# Mutating a nanobody against a WYL domain protein

The target was a WYL domain-containing protein from Alphaproteobacteria, and the sequence used may be just one domain of it.

Target sequence: MPSVTFEAFRQAIVSKKQIVCTYHGLIREVCPHTLGYNQAGGEQALVFQFAGQSSKGLPPGGEWRCLDLSQVNSVSARDGQWHTAPNHSLPQTCVARVTAEVSH

Starting nanobody: QVKLEESGGGSVQTGGSLRLTCAASGRTGSINAMGWFRQAPGKEREFVSGIGLKDGSTGYADSVKGRFTISRDNAKNTVDLQMNSLKPEDTAIYYCAAGNPYFGNWDEDEFDYWGQGTQVTVSS

The site combined strand residues of the target, including Leu46, Glu63, Trp64, Arg65, Cys66 and Asp68, with loops bearing His24, Asn38 to Ala40, Ser54 to Lys56, and Pro91 to Cys94. The starting nanobody met it mostly through CDR3, with some contact from CDR1 and CDR2. Numbering runs sequentially along each chain and follows no antibody scheme.

Nothing here was measured: the structures were predicted, and every verdict on binding was inferred from them. In each round, a script mutated the best design so far, called the reference.

## Round 1: G29I/N32L/Y102T

G29I/N32L/Y102T was predicted to be harmful. In the reference, binder Gly29 made a backbone hydrogen bond with target Ala40, binder Asn32 grazed target Thr93 and Cys94, and binder Tyr102 lay against target Leu46 and Trp64. The mutant could not be placed reliably, and the three mutations' effects could not be separated.

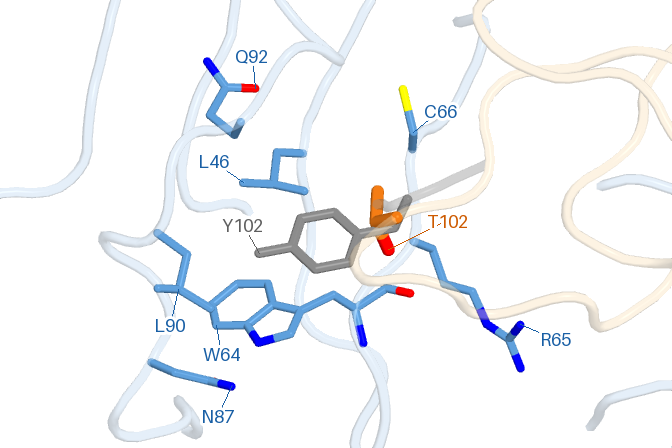
Y102T near target Leu46 and Trp64, with the old side chain gray, the new one orange and target residues blue. Only one of the repeated predictions is pictured each time, with dashes for its possible hydrogen bonds; the discussion ignores those that don't recur across predictions.

## Round 2: N100G/Y102S/D107L

The predicted effect of N100G/Y102S/D107L was negative. Binder Asn100 had rested on target Gln44 and Cys66, and binder Asp107 on target Lys56, close to the target's similarly charged Glu63. Shrinking both Asn100 and Tyr102 may have cost CDR3 some packing, but no dependable model of the complex emerged to check this.

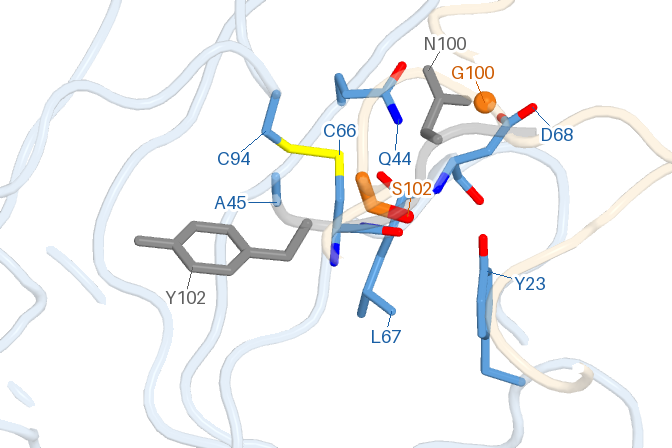
Y102S and N100G, overlaid on the reference pose, near target Gln44, Cys66 and Asp68.

## Round 3: E110K

E110K was predicted to destabilize the complex. Binder Glu110 had formed a salt bridge with target Arg65. The mutant's position was uncertain, but the likely explanation is simple: lysine replaced an attraction with a repulsion between two positive charges.

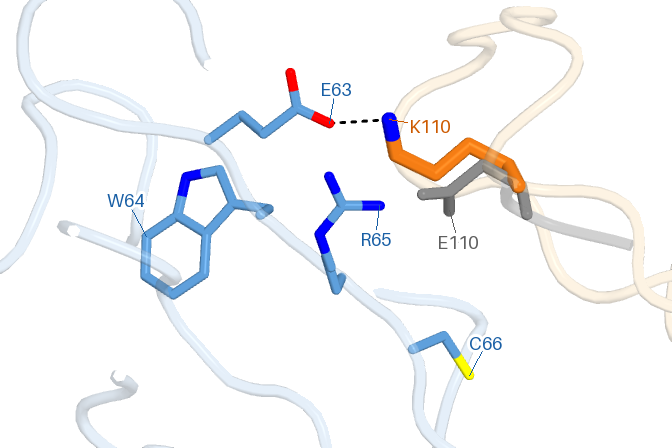
E110K with target Glu63, Trp64, Arg65 and Cys66.

## Round 4: E108D

E108D was predicted to be harmless, but brought no gain and was not kept. Binder Glu108 had only brushed target Ser55, whereas the shorter aspartate hydrogen bonded to it. Next door, binder Asp109 lost its packing against target Ser54, so the two changes may have cancelled.

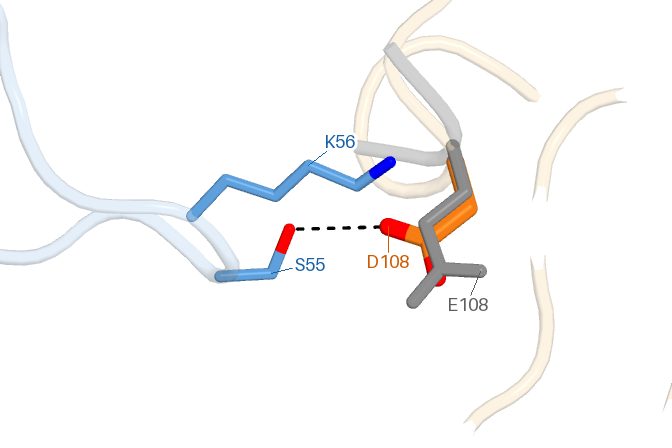
E108D beside target Ser55 and Lys56.

## Round 5: D109L

D109L was expected to hurt. Binder Asp109 had nestled against target Ser54 and Ser55, hydrogen bonding to both the side chain and backbone of Ser55, while its own backbone bonded to target His24. Leucine's side chain cannot hydrogen bond, which probably made it a poor match for this polar loop. No convincing bound arrangement was found.

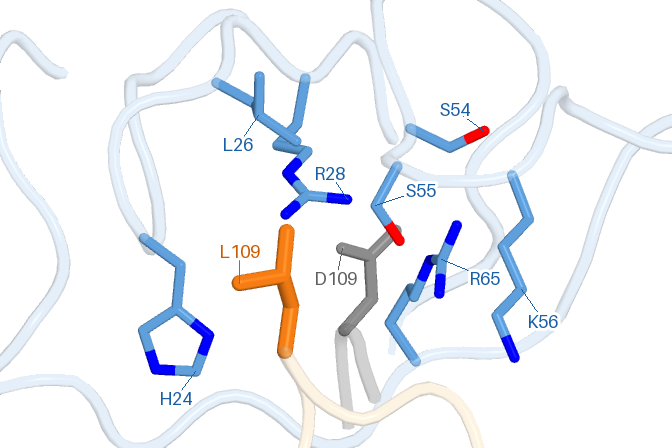
D109L among target His24, Ser54, Ser55 and Arg65.

## Round 6: Y102F

Y102F was about level with the reference by the score and was not adopted. Binder Phe102 kept the tyrosine's contacts with target Leu46 and Trp64 and added Pro91, while binder Asp109 stopped leaning on target Ser54. The tyrosine hydroxyl apparently contributed little in this design.

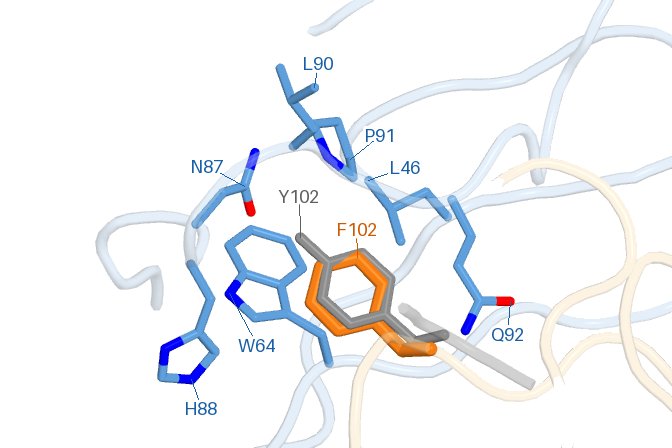
Y102F near target Leu46, Trp64 and Pro91.

## Round 7: S30Y/N100M/D109L

S30Y/N100M/D109L came out inferior by the score. Binder Ser30 had skimmed target Asn38, Ala40 and Gln44, and binder Asn100 had sat against target Gln44 and Cys66. Their replacements could not be located with confidence. Losing binder Asp109's bonds to target Ser55 could have been enough, given round 5, so this said little about the other two mutations.

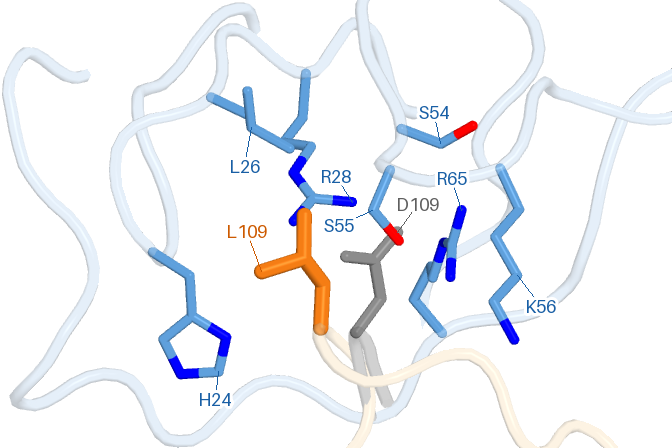
D109L with target His24, Ser54, Ser55 and Lys56.

## Round 8: S30I

On its own, S30I had a negative predicted effect. Binder Ser30 had made only light contact around target Asn38 and Ala40, and the mutant gave no trustworthy complex, so the contacts did not explain the loss. A bulky, branched hydrophobe may have suited neither these largely polar surroundings nor the shape of CDR1.

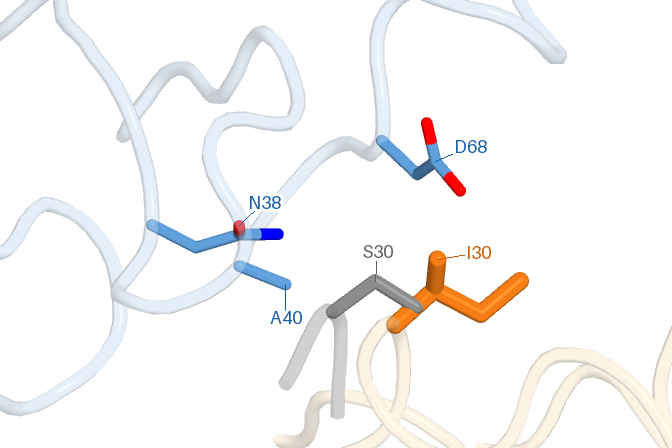
S30I near target Asn38, Ala40 and Asp68.

## Round 9: S30M/D107P/D112Q

Together, S30M/D107P/D112Q were predicted to be harmful. Besides the lightly engaged Ser30, the binder gave up Asp107, which lay on target Lys56, and Asp112, which hydrogen bonded to target Tyr23 and His24 and touched Gln71. Proline might also have distorted CDR3, but the binding mode was unresolved and no single mutation could be blamed.

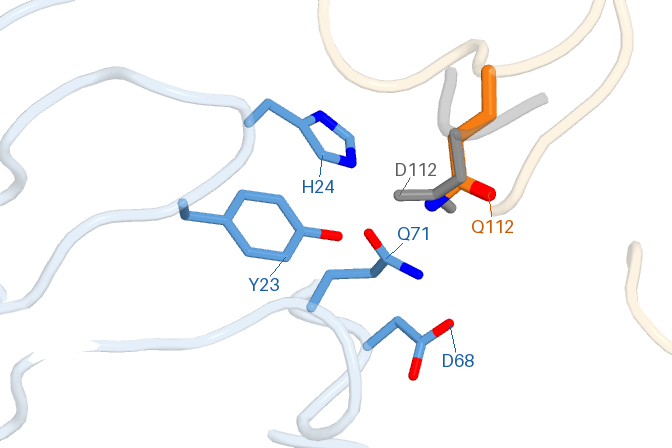
D112Q among target Tyr23, His24, Asp68 and Gln71.

## Round 10: S30P

S30P was expected to hurt, leaving the starting nanobody as the reference. Again, the serine's faint contacts near target Asn38 and Ala40 offered no explanation, and the mutant's placement was doubtful. Proline restricts the backbone and, like every other replacement tried here, is larger and more hydrophobic than serine. CDR1 may have needed a small, adaptable polar residue.

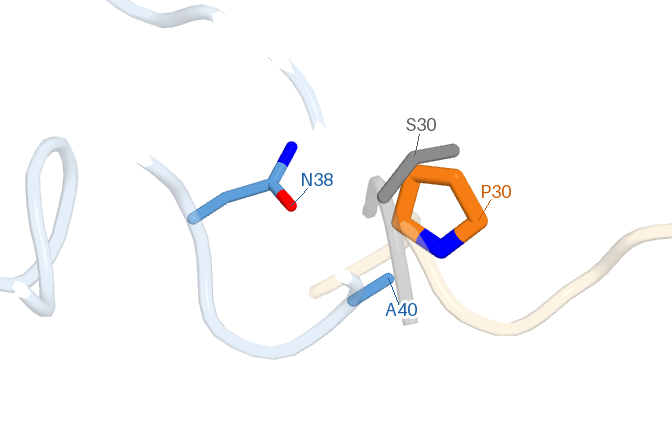
S30P beside target Asn38 and Ala40.

## Round 11: G52N/F103H/E110D

G52N/F103H/E110D was predicted to stabilize the complex and became the reference. Neither Gly52 nor Phe103 of the binder had touched the target consistently. Now Asn52, in CDR2, hydrogen bonded to target Thr93, and binder His103 made glancing contact with target Pro91 and Thr93. Binder Asp110 preserved the salt bridge to target Arg65 and also packed against it.

Engaging the Thr93 loop while keeping the charge pair plausibly explained the gain, although no mutation was tested alone.

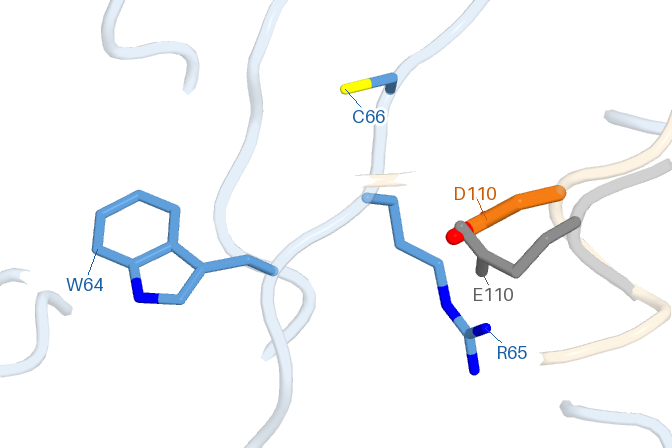
E110D with target Trp64, Arg65 and Cys66.

## Round 12: N100W/F111H/Y113K

N100W/F111H/Y113K was far inferior by the score. In the new reference, binder Asn100 lay against target Gln44 and hydrogen bonded to it. Binder Phe111 only grazed target His24, as binder Tyr113 did target Asp68 and Gln71. Tryptophan may have been too large, or the two lost aromatics may have supported CDR3, but there was no credible complex to settle it.

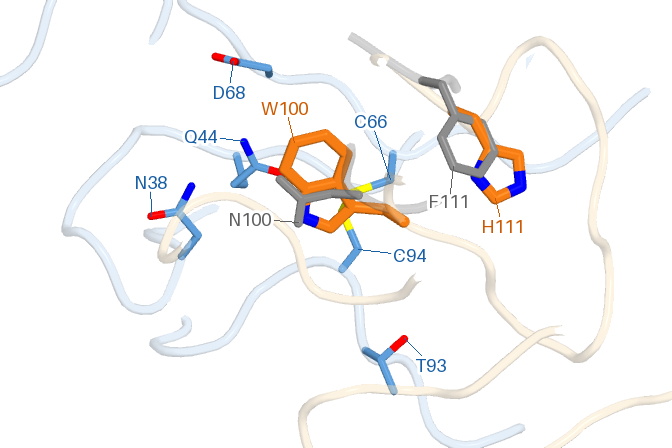
N100W and F111H, with target Asn38, Gln44, Cys66 and Asp68.

## Round 13: N100G/Y102F/D110Y

For N100G/Y102F/D110Y, the predicted effect was strongly negative. The binder lost the amide that bonded to target Gln44 and the acid that paired with target Arg65, and it could no longer be positioned reliably. Binder Tyr102 had contacted target Leu46, Trp64, Cys66 and Gln92. Since Y102F alone had been neutral earlier, the other two mutations were the likelier causes.

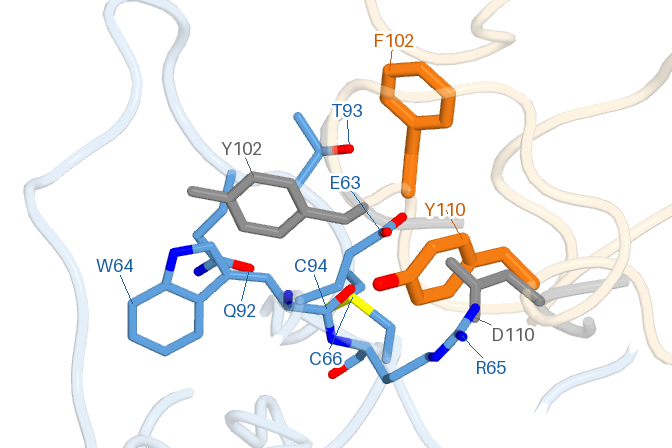
D110Y and Y102F, superimposed on the reference pose, with target Trp64, Arg65, Cys66 and Gln92.

## Round 14: R27L/G29F/Y102K

R27L/G29F/Y102K was predicted to be very harmful. Binder Arg27 and Gly29 had both hydrogen bonded to the backbone of target Ala40. Hydrophobic replacements may have disrupted that attachment, while binder Lys102 would have brought a charge toward the target's nonpolar Leu46 and Trp64. With the mutant's orientation unclear, both explanations remained guesses.

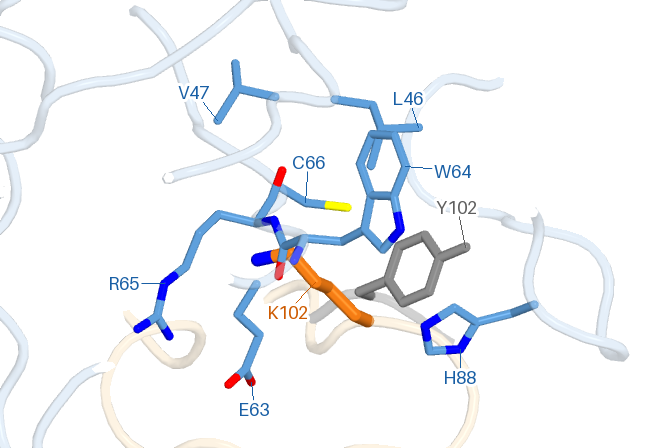
Y102K, laid over the reference pose, near target Leu46, Trp64 and Cys66.

## Round 15: D107N

D107N was predicted to be helpful and was carried forward. Binder Asp107 had formed a salt bridge with target Arg65, but also sat near the target's negative Glu63. Asparagine, similar in size but neutral, hydrogen bonded to Glu63 instead. Relieving that repulsion was apparently worth more than the salt bridge.

Elsewhere, binder Gly29 gained a backbone hydrogen bond with target Gln39. The binder also lost Arg45's backbone bond to target Lys56, Lys54's packing against target Gln39, and Asn105's bond to target Glu63.

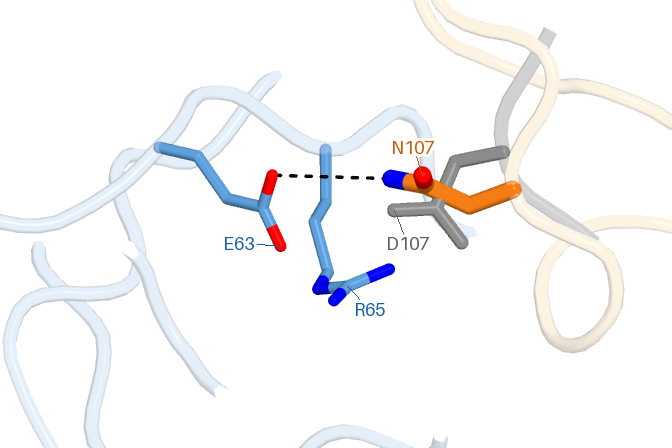
D107N with target Glu63 and Arg65.

## Round 16: K54V/Y102T/D112H

K54V/Y102T/D112H was far superior by the score and became the reference. Binder Val54 kept the lysine's contact with target Thr93 but not its hydrogen bond to target Gln39. Binder Tyr102 had touched target Leu46, Trp64 and His88 and bonded to Asn87, whereas the smaller threonine sat against target Trp64 and Arg65. Binder His112 packed against target His24 in place of the aspartate's hydrogen bond, removing a negative charge near target Asp68.

CDR1 changed partners too. Binder Arg27 left target Ala40 for a salt bridge with Asp68 and a hydrogen bond to Ser70, and binder Gly29 traded backbone bonds with target Gln39 and Ala40 for one with Asn38. Removing the acid may have made target Asp68 easier to approach, but the credit belonged to the trio. Y102T had also been in the losing set of round 1, a reminder that a group's result is no verdict on each member.

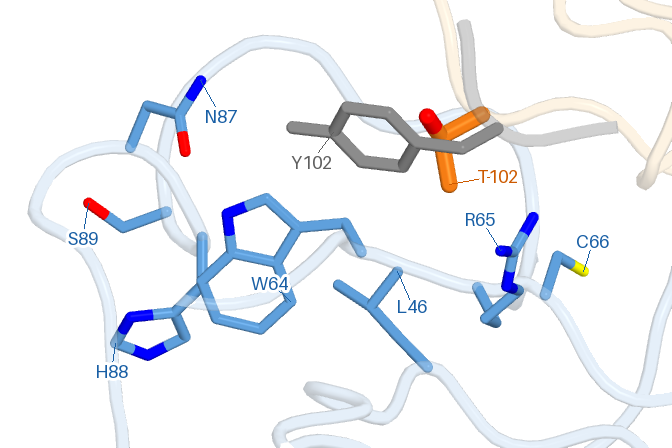
Y102T among target Leu46, Trp64, Arg65 and His88.

## Round 17: H112R

H112R was predicted to destabilize the complex and was dropped. Binder Arg112 still lay against target His24 and added a hydrogen bond to target Gln71, while binder Thr102 gained contact with target Cys66. However, binder Arg27 lost its links to target Asp68 and Ser70, and binder Asp109 lost a hydrogen bond to target Ser54. Those losses probably outweighed the local gain.

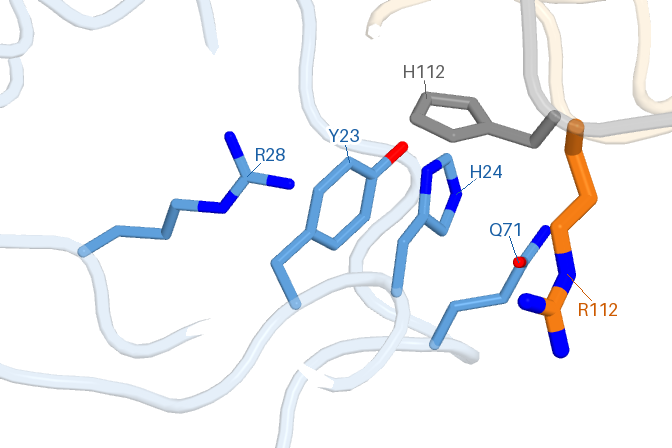
H112R near target Tyr23, His24, Arg28 and Gln71.

## The final design and what the target wants

The best design came from round 16 and carried G52N/K54V/Y102T/F103H/D107N/E110D/D112H. It was far superior to the start by the score, and its interface was predicted with confidence.

Final sequence: QVKLEESGGGSVQTGGSLRLTCAASGRTGSINAMGWFRQAPGKEREFVSGINLVDGSTGYADSVKGRFTISRDNAKNTVDLQMNSLKPEDTAIYYCAAGNPTHGNWNEDDFHYWGQGTQVTVSS

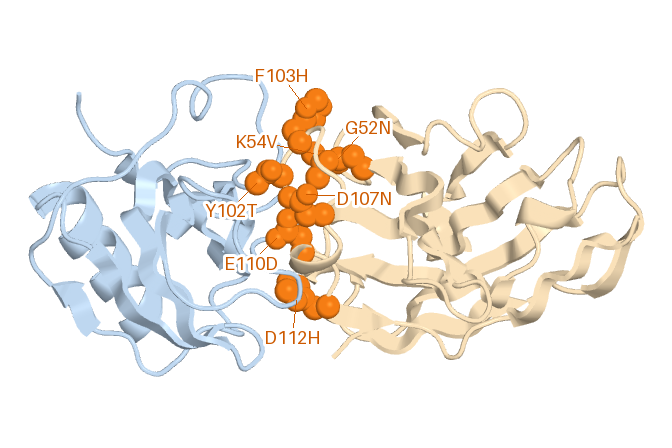
The whole final complex, with the target pale blue, the binder pale orange and side chains that differ from the start as orange spheres.

The predictions favored an interface led by CDR3, with carefully placed acids. Binder Asp109 hydrogen bonded to target Ser54 and Ser55, and joined binder Asp110 in pairing with target Arg65. Near target Glu63, a neutral amide at binder position 107 was preferred, the only gain traced to a single mutation. Against target His24, histidine at binder position 112 did better than arginine.

Modest side chains supplied the packing, with binder Asn100 on target Cys66 and binder Thr102 on target Trp64 and Arg65, so an aromatic at 102 was not essential. Binder Asn52, Val54, Asp55 and His103 gathered around target Thr93, although their separate contributions were untested. In CDR1, the favored arrangement had Arg27 paired with target Asp68, Gly29 bonded to target Asn38, and serine retained at position 30.

The predictions argued against a positive charge at binder position 110, a hydrophobe at 109, bulky residues or proline at 30, and new contacts that came at the expense of Arg27's salt bridge.